User: The target is iron-sulfur cluster assembly protein 2: MMMLRQTSRKAYLGLQASPLGLGRRLYHENVIDHFENPRNVGSFNRNDPNVGTGLVGAPACGDLMSLQIKVDDSGQIIDTRFKTFGCGSAIASSSVASEWIKGKTLDEVMTIKNAEIAKHLRLPPVKLHCSMLAEDAIKSAVRDYKEKQAKTNAAAAEETVKA

The starting minibinder is: DREERRELTDAFLDEYQTGGIPPPDEDEGDEDYMLRNMRRVRRNNPELFRRFARFFERQFRRMSPERREAYRQLHRMLRRVLQ

Reply: Every structure and outcome here is predicted; none is measured.

User: Would ordering L13F/Y33R give me a better binder than I have now?

Reply: No, a far worse one is predicted. Binder Leu13, on helix 1, nestles against target Leu64 and Lys83 through Phe85, while binder Tyr33 only grazes the surface. Phenylalanine may be too bulky, but the variant has no reliable pose to confirm that.

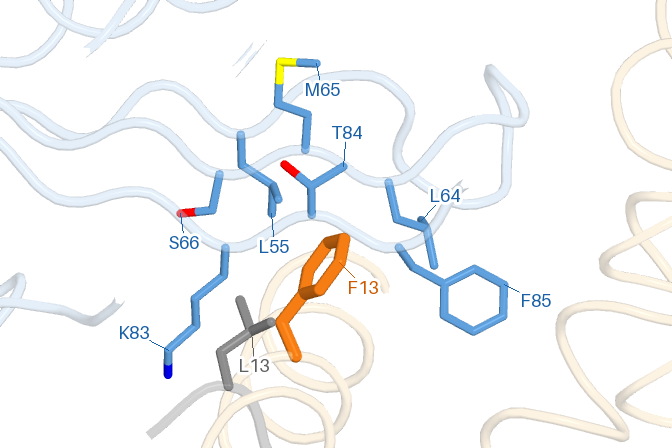
L13F, with the old side chain gray, the new one orange, and target residues including Leu64 and Phe85 blue. The close-ups each come from a single predicted structure, whose polar contacts are dashed; the discussion ignores those that don't recur across predictions.

User: How does P22L/M77Y look for binding?

Reply: Unremarkable, with predicted binding about unchanged. Binder Leu22 only brushes target Phe35, and Tyr77 loosens methionine's contact with target Leu20. Neither finds much to grip.

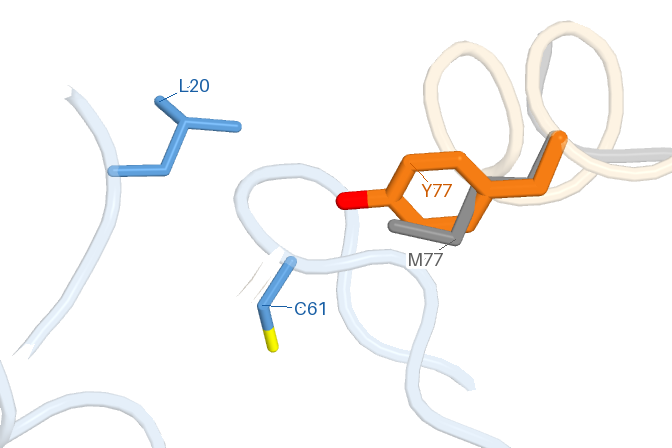
M77Y beside target Leu20 and Cys61.

User: Would I21L/P23L/D30E/M38P be preferred over the current lead?

Reply: No, the lead is expected to bind far better. Its Pro23, Asp30 and Met38 meet target Phe35, Lys127 and Phe85, respectively. The variant cannot be placed confidently. Proline may disrupt helix 2, though no edit is isolated.

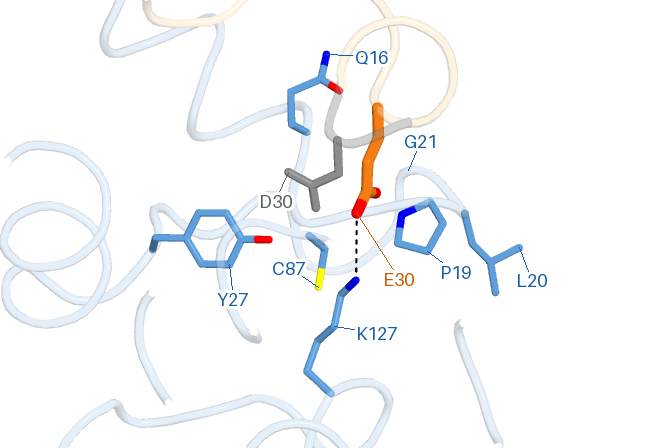
D30E near target Tyr27, Cys87 and Lys127.

User: Does L13I/Q73H improve binding, or is it a liability?

Reply: It's a predicted liability, with no dependable pose. Binder Gln73 hardly reaches the target, whereas Leu13 is well packed. Both replacements of Leu13 accompany losses, suggesting that its shape matters.

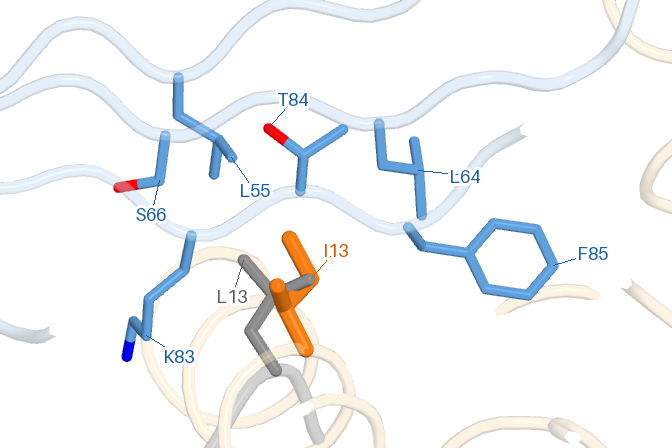
L13I among target Leu64, Lys83 and Phe85.

User: Would ordering Q17M/A70G/Y71W give me a better binder?

Reply: No, a roughly equivalent one, as modelled. Binder Met17 adds target Val41 and Thr84 to glutamine's Lys83 contact, and binder Trp71 settles against target Gly57 and Leu64. The extra packing brings no clear benefit, so the starting design remains the lead.

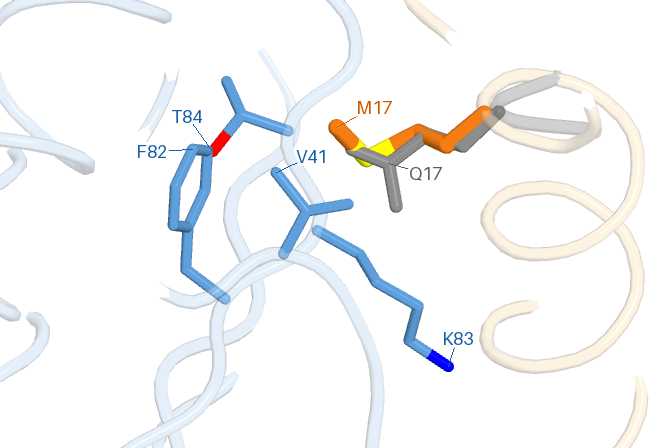
Q17M beside target Val41, Lys83 and Thr84.

User: How does Y16H/Q17M/Q73G/L78I look for binding?

Reply: Promising: predicted binding improves greatly, and all four edits carry forward. Binder Tyr16 rests on target Thr84 and Phe85; histidine keeps the Phe85 contact and hydrogen-bonds to the Thr84 backbone. Binder Met17 reaches the hydrophobic target residues Val41 and Phe82, while Gly73 and Ile78 make little or no contact. The new bond plausibly helps, but its share is unknown.

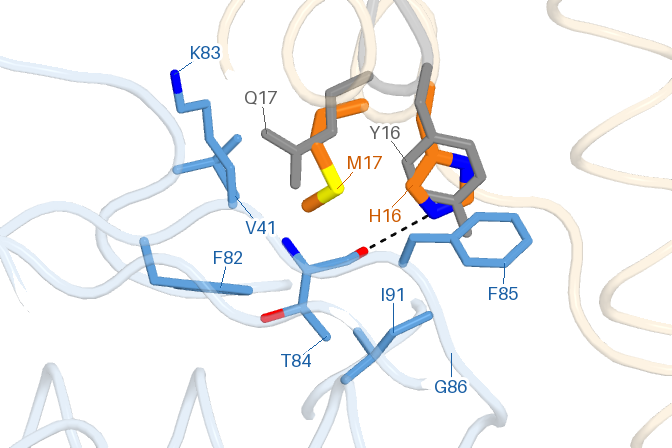
Q17M and Y16H near target Val41, Thr84 and Phe85.

User: Would M17K/M38L/G73I/M77Y be preferred over the current lead?

Reply: No, the lead is predicted to bind far better. Binder Leu38 still touches target Phe85, but Tyr77 loses that contact, Lys17 leaves the target's Val41 patch, and the pose shifts. A charge probably suits that patch poorly.

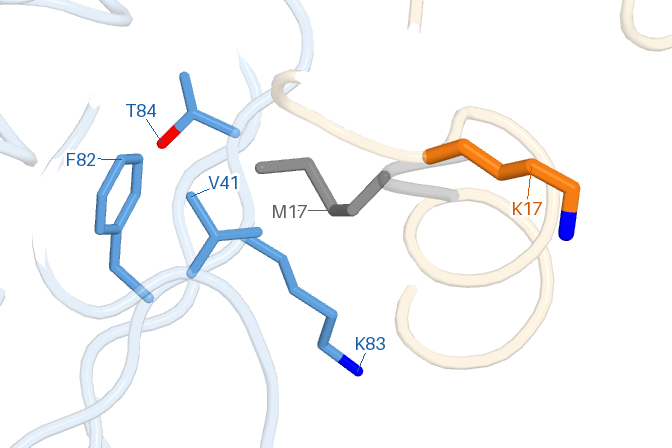
M17K beside target Val41, Phe82 and Lys83.

User: Does D30I/M77L improve binding, or is it a liability?

Reply: It's a liability in the predictions. Binder Leu77 retains methionine's contact with target Phe85, but Ile30 cannot form aspartate's salt bridge to target Lys127. That lost charge pair is the likelier cause.

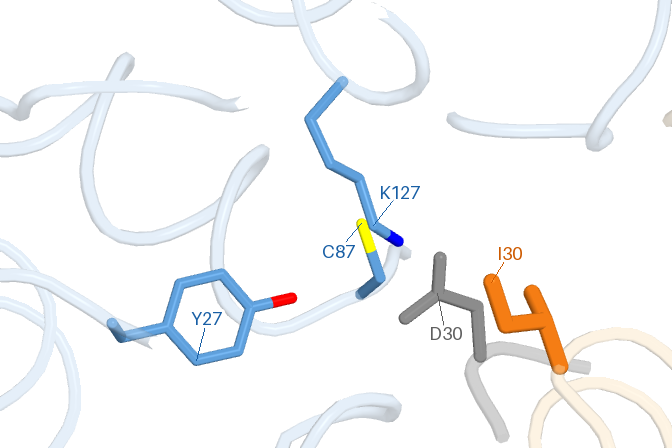
D30I near target Tyr27, Cys87 and Lys127.

User: Would ordering R6E/M17F/Y33Q/Y71I give me a better binder?

Reply: No, expect a far worse one. Binder Gln33 loses tyrosine's packing against target Cys87, Phe17 trades target Phe82 for Thr84, and Ile71 remains marginal. Binder Glu6 removes a like-charge pairing with target Arg46, but any benefit seems outweighed.

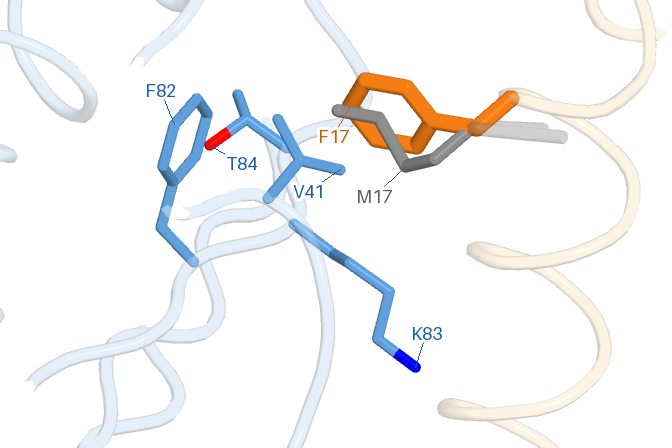
M17F beside target Val41, Phe82 and Thr84.

User: How does P24L/M77L look for binding?

Reply: Promising: computed binding improves, making this the current lead. Binder Pro24 touches only target Phe35; the longer leucine also reaches target Arg24 and Tyr27, plausibly seating the loop better. Binder Leu77 stays on target Phe85, and binder Ala70 gains a backbone hydrogen bond to target Ala60.

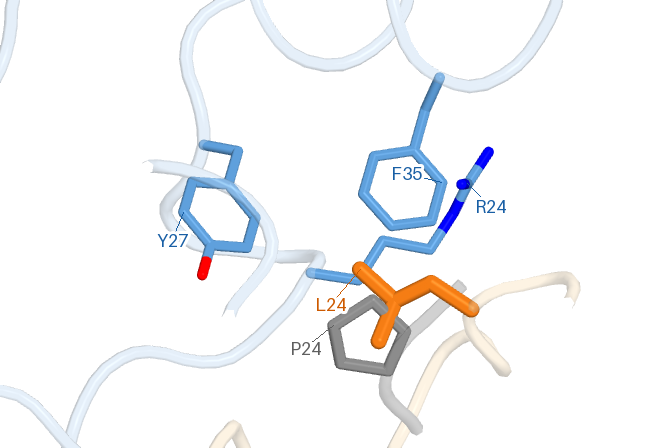
P24L near target Arg24, Tyr27 and Phe35.

User: Would D25Y/M34Q/A70G be preferred over the current lead?

Reply: Yes, it is predicted to bind better, and all three edits stay. Binder Gln34 keeps methionine's contacts with target Phe85 and Gly86, and its amide hydrogen-bonds to the target's Cys61 backbone. That may explain the gain, since contacts at binder positions 25 and 70 are unchanged.

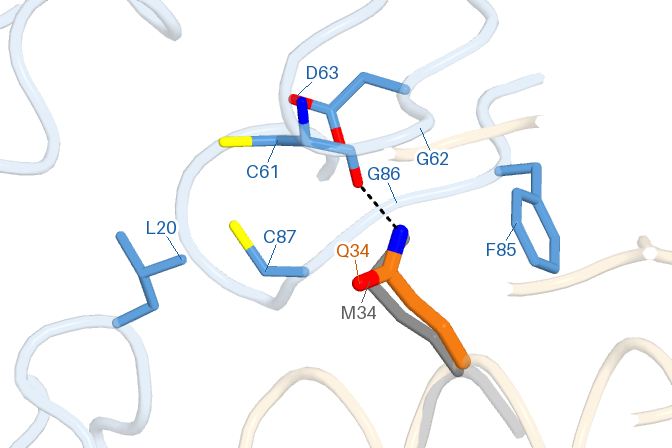
M34Q among target Cys61, Phe85 and Gly86.

User: Does H16Y/L77A improve binding, or is it a liability?

Reply: It's a large predicted liability. Binder Tyr16 gives up histidine's bond to the target's Thr84 backbone, and Ala77 appears too short to reach target Phe85. Either loss could matter.

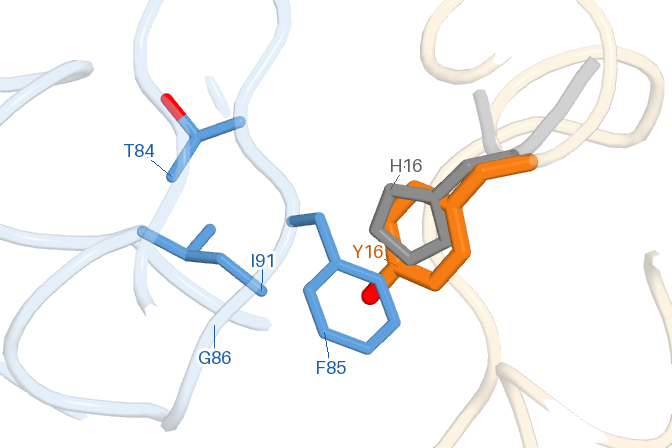
H16Y beside target Thr84 and Phe85.

User: Would ordering F12I/I21M/Y25D give me a better binder?

Reply: No, a far worse one by prediction. Binder Ile12 loses phenylalanine's hold on target Leu64 and Phe85. Binder Met21 keeps target Phe35 and Ile91 but drops Pro38 and Val41, while binder position 25 stays peripheral. Thinner hydrophobic packing is a likely cause.

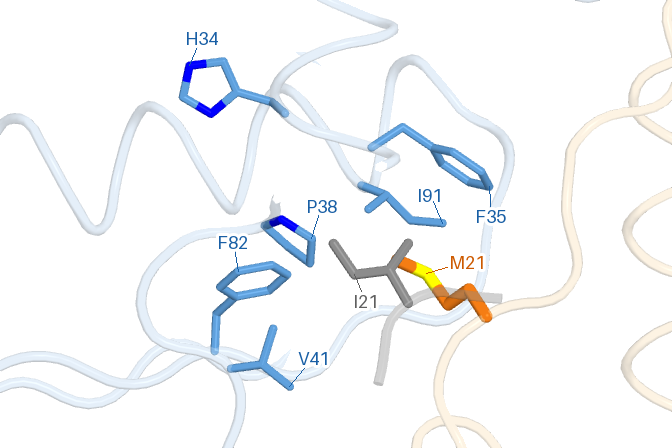
I21M among target Phe35, Pro38, Val41 and Ile91.

User: How does F12Y/L74K look for binding?

Reply: Poor; modelled binding deteriorates sharply. Binder Tyr12 keeps the ring contacts, and Lys74 gains a salt bridge to target Asp63 and a bond to Gly62. However, hydrogen bonds to the target's Pro59 and Cys61 backbones disappear. Burying the new polar groups may also cost more than it returns.

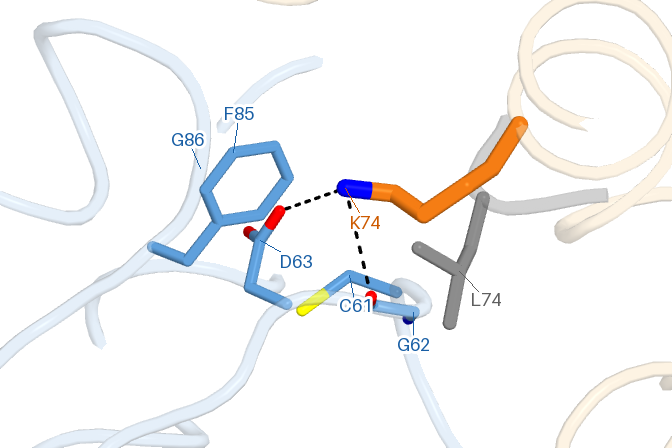
L74K near target Gly62 and Asp63, with the old binder laid onto the new pose.

User: Would E26D/D27A be preferred over the current lead?

Reply: No, the lead is expected to bind far better. Binder Glu26 forms a salt bridge with target Arg24; the shorter aspartate loses it, and the pose shifts. Binder position 27 has no lasting contact either way, though it could influence the loop's shape.

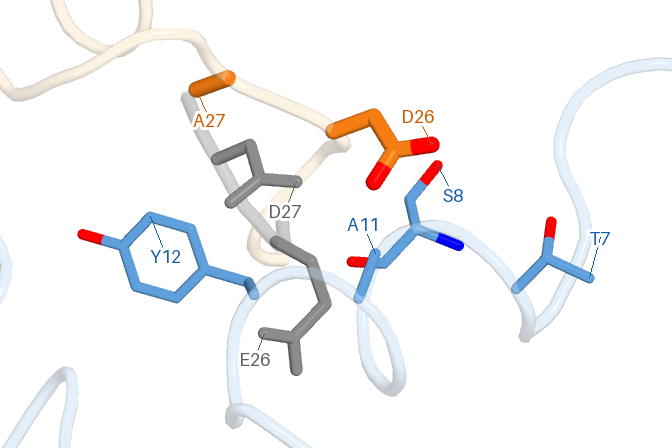
E26D and D27A with target Thr7, Ser8, Ala11 and Tyr12, the old binder laid onto the new pose.

User: Does E3R/L24F/D30E improve binding, or is it a liability?

Reply: It's a computed liability. Binder Arg3 makes no steady contact, Phe24 keeps leucine's partners, and Glu30 retains the bridge to target Lys127 while adding bonds to target Leu22. Binder Tyr33 slips off target Cys87, but the contacts don't clearly explain the decline.

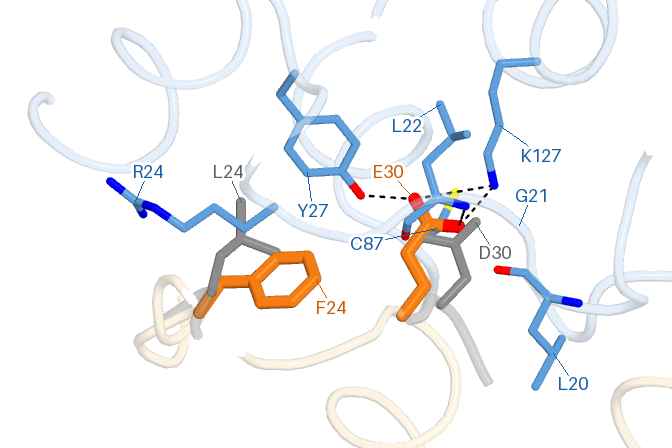
D30E and L24F near target Leu22, Arg24, Tyr27 and Lys127.

User: Would ordering Y25F/E28D/Y33E/Q34E give me a better binder?

Reply: No, a far worse one is predicted, with no trustworthy pose. In the lead, positions 25 and 28 only skim the target, but Tyr33 covers target Gly86, Cys87 and Ile91, and Gln34 bonds to target Cys61. Two glutamates would remove a ring and a hydrogen-bond donor while crowding negative charge there, which may be responsible.

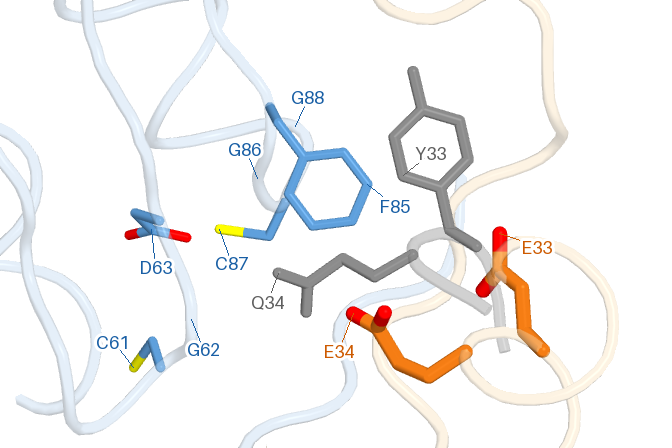
Q34E and Y33E near target Cys61, Asp63 and Cys87, with the variant laid onto the earlier design's pose.

User: Which design comes out best overall?

Reply: The one carrying Y16H/Q17M/P24L/D25Y/M34Q/A70G/Q73G/M77L/L78I, which has a confidently modelled interface and is predicted to bind far better than the start: DREERRELTDAFLDEHMTGGIPPLYEDEGDEDYQLRNMRRVRRNNPELFRRFARFFERQFRRMSPERREGYRGLHRLIRRVLQ

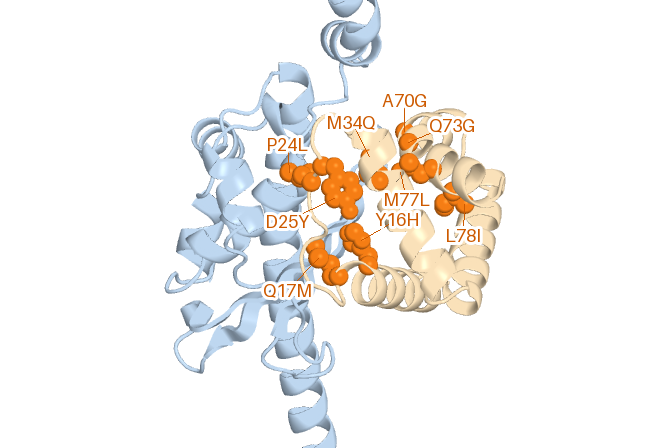
The final complex, with the target pale blue, the binder pale orange, and side chains that differ from the start as orange spheres.

User: What does this target want from a binder?

Reply: The predictions favor hydrophobic cover around target Leu64 and Phe85, supplied by binder Phe12, Leu13, Met38 and Leu77. They also favor methionine at binder position 17, aliphatic Ile21 and Leu24 against target Phe35, and an aromatic Tyr33 over target Cys87.

Polar binder residues fare well where they reach a specific partner: His16 and Gln34 bond to the target backbone at Thr84 and Cys61, while Glu26 and Asp30 pair with target Arg24 and Lys127.

Since edits come in groups, each preference is an inference. On the binder, the predictions argue against reshaping Leu13, adding charge at 17, 33, 34 or 74, changing the acids' lengths at 26 and 30, shrinking Leu77, or putting proline into helix 2.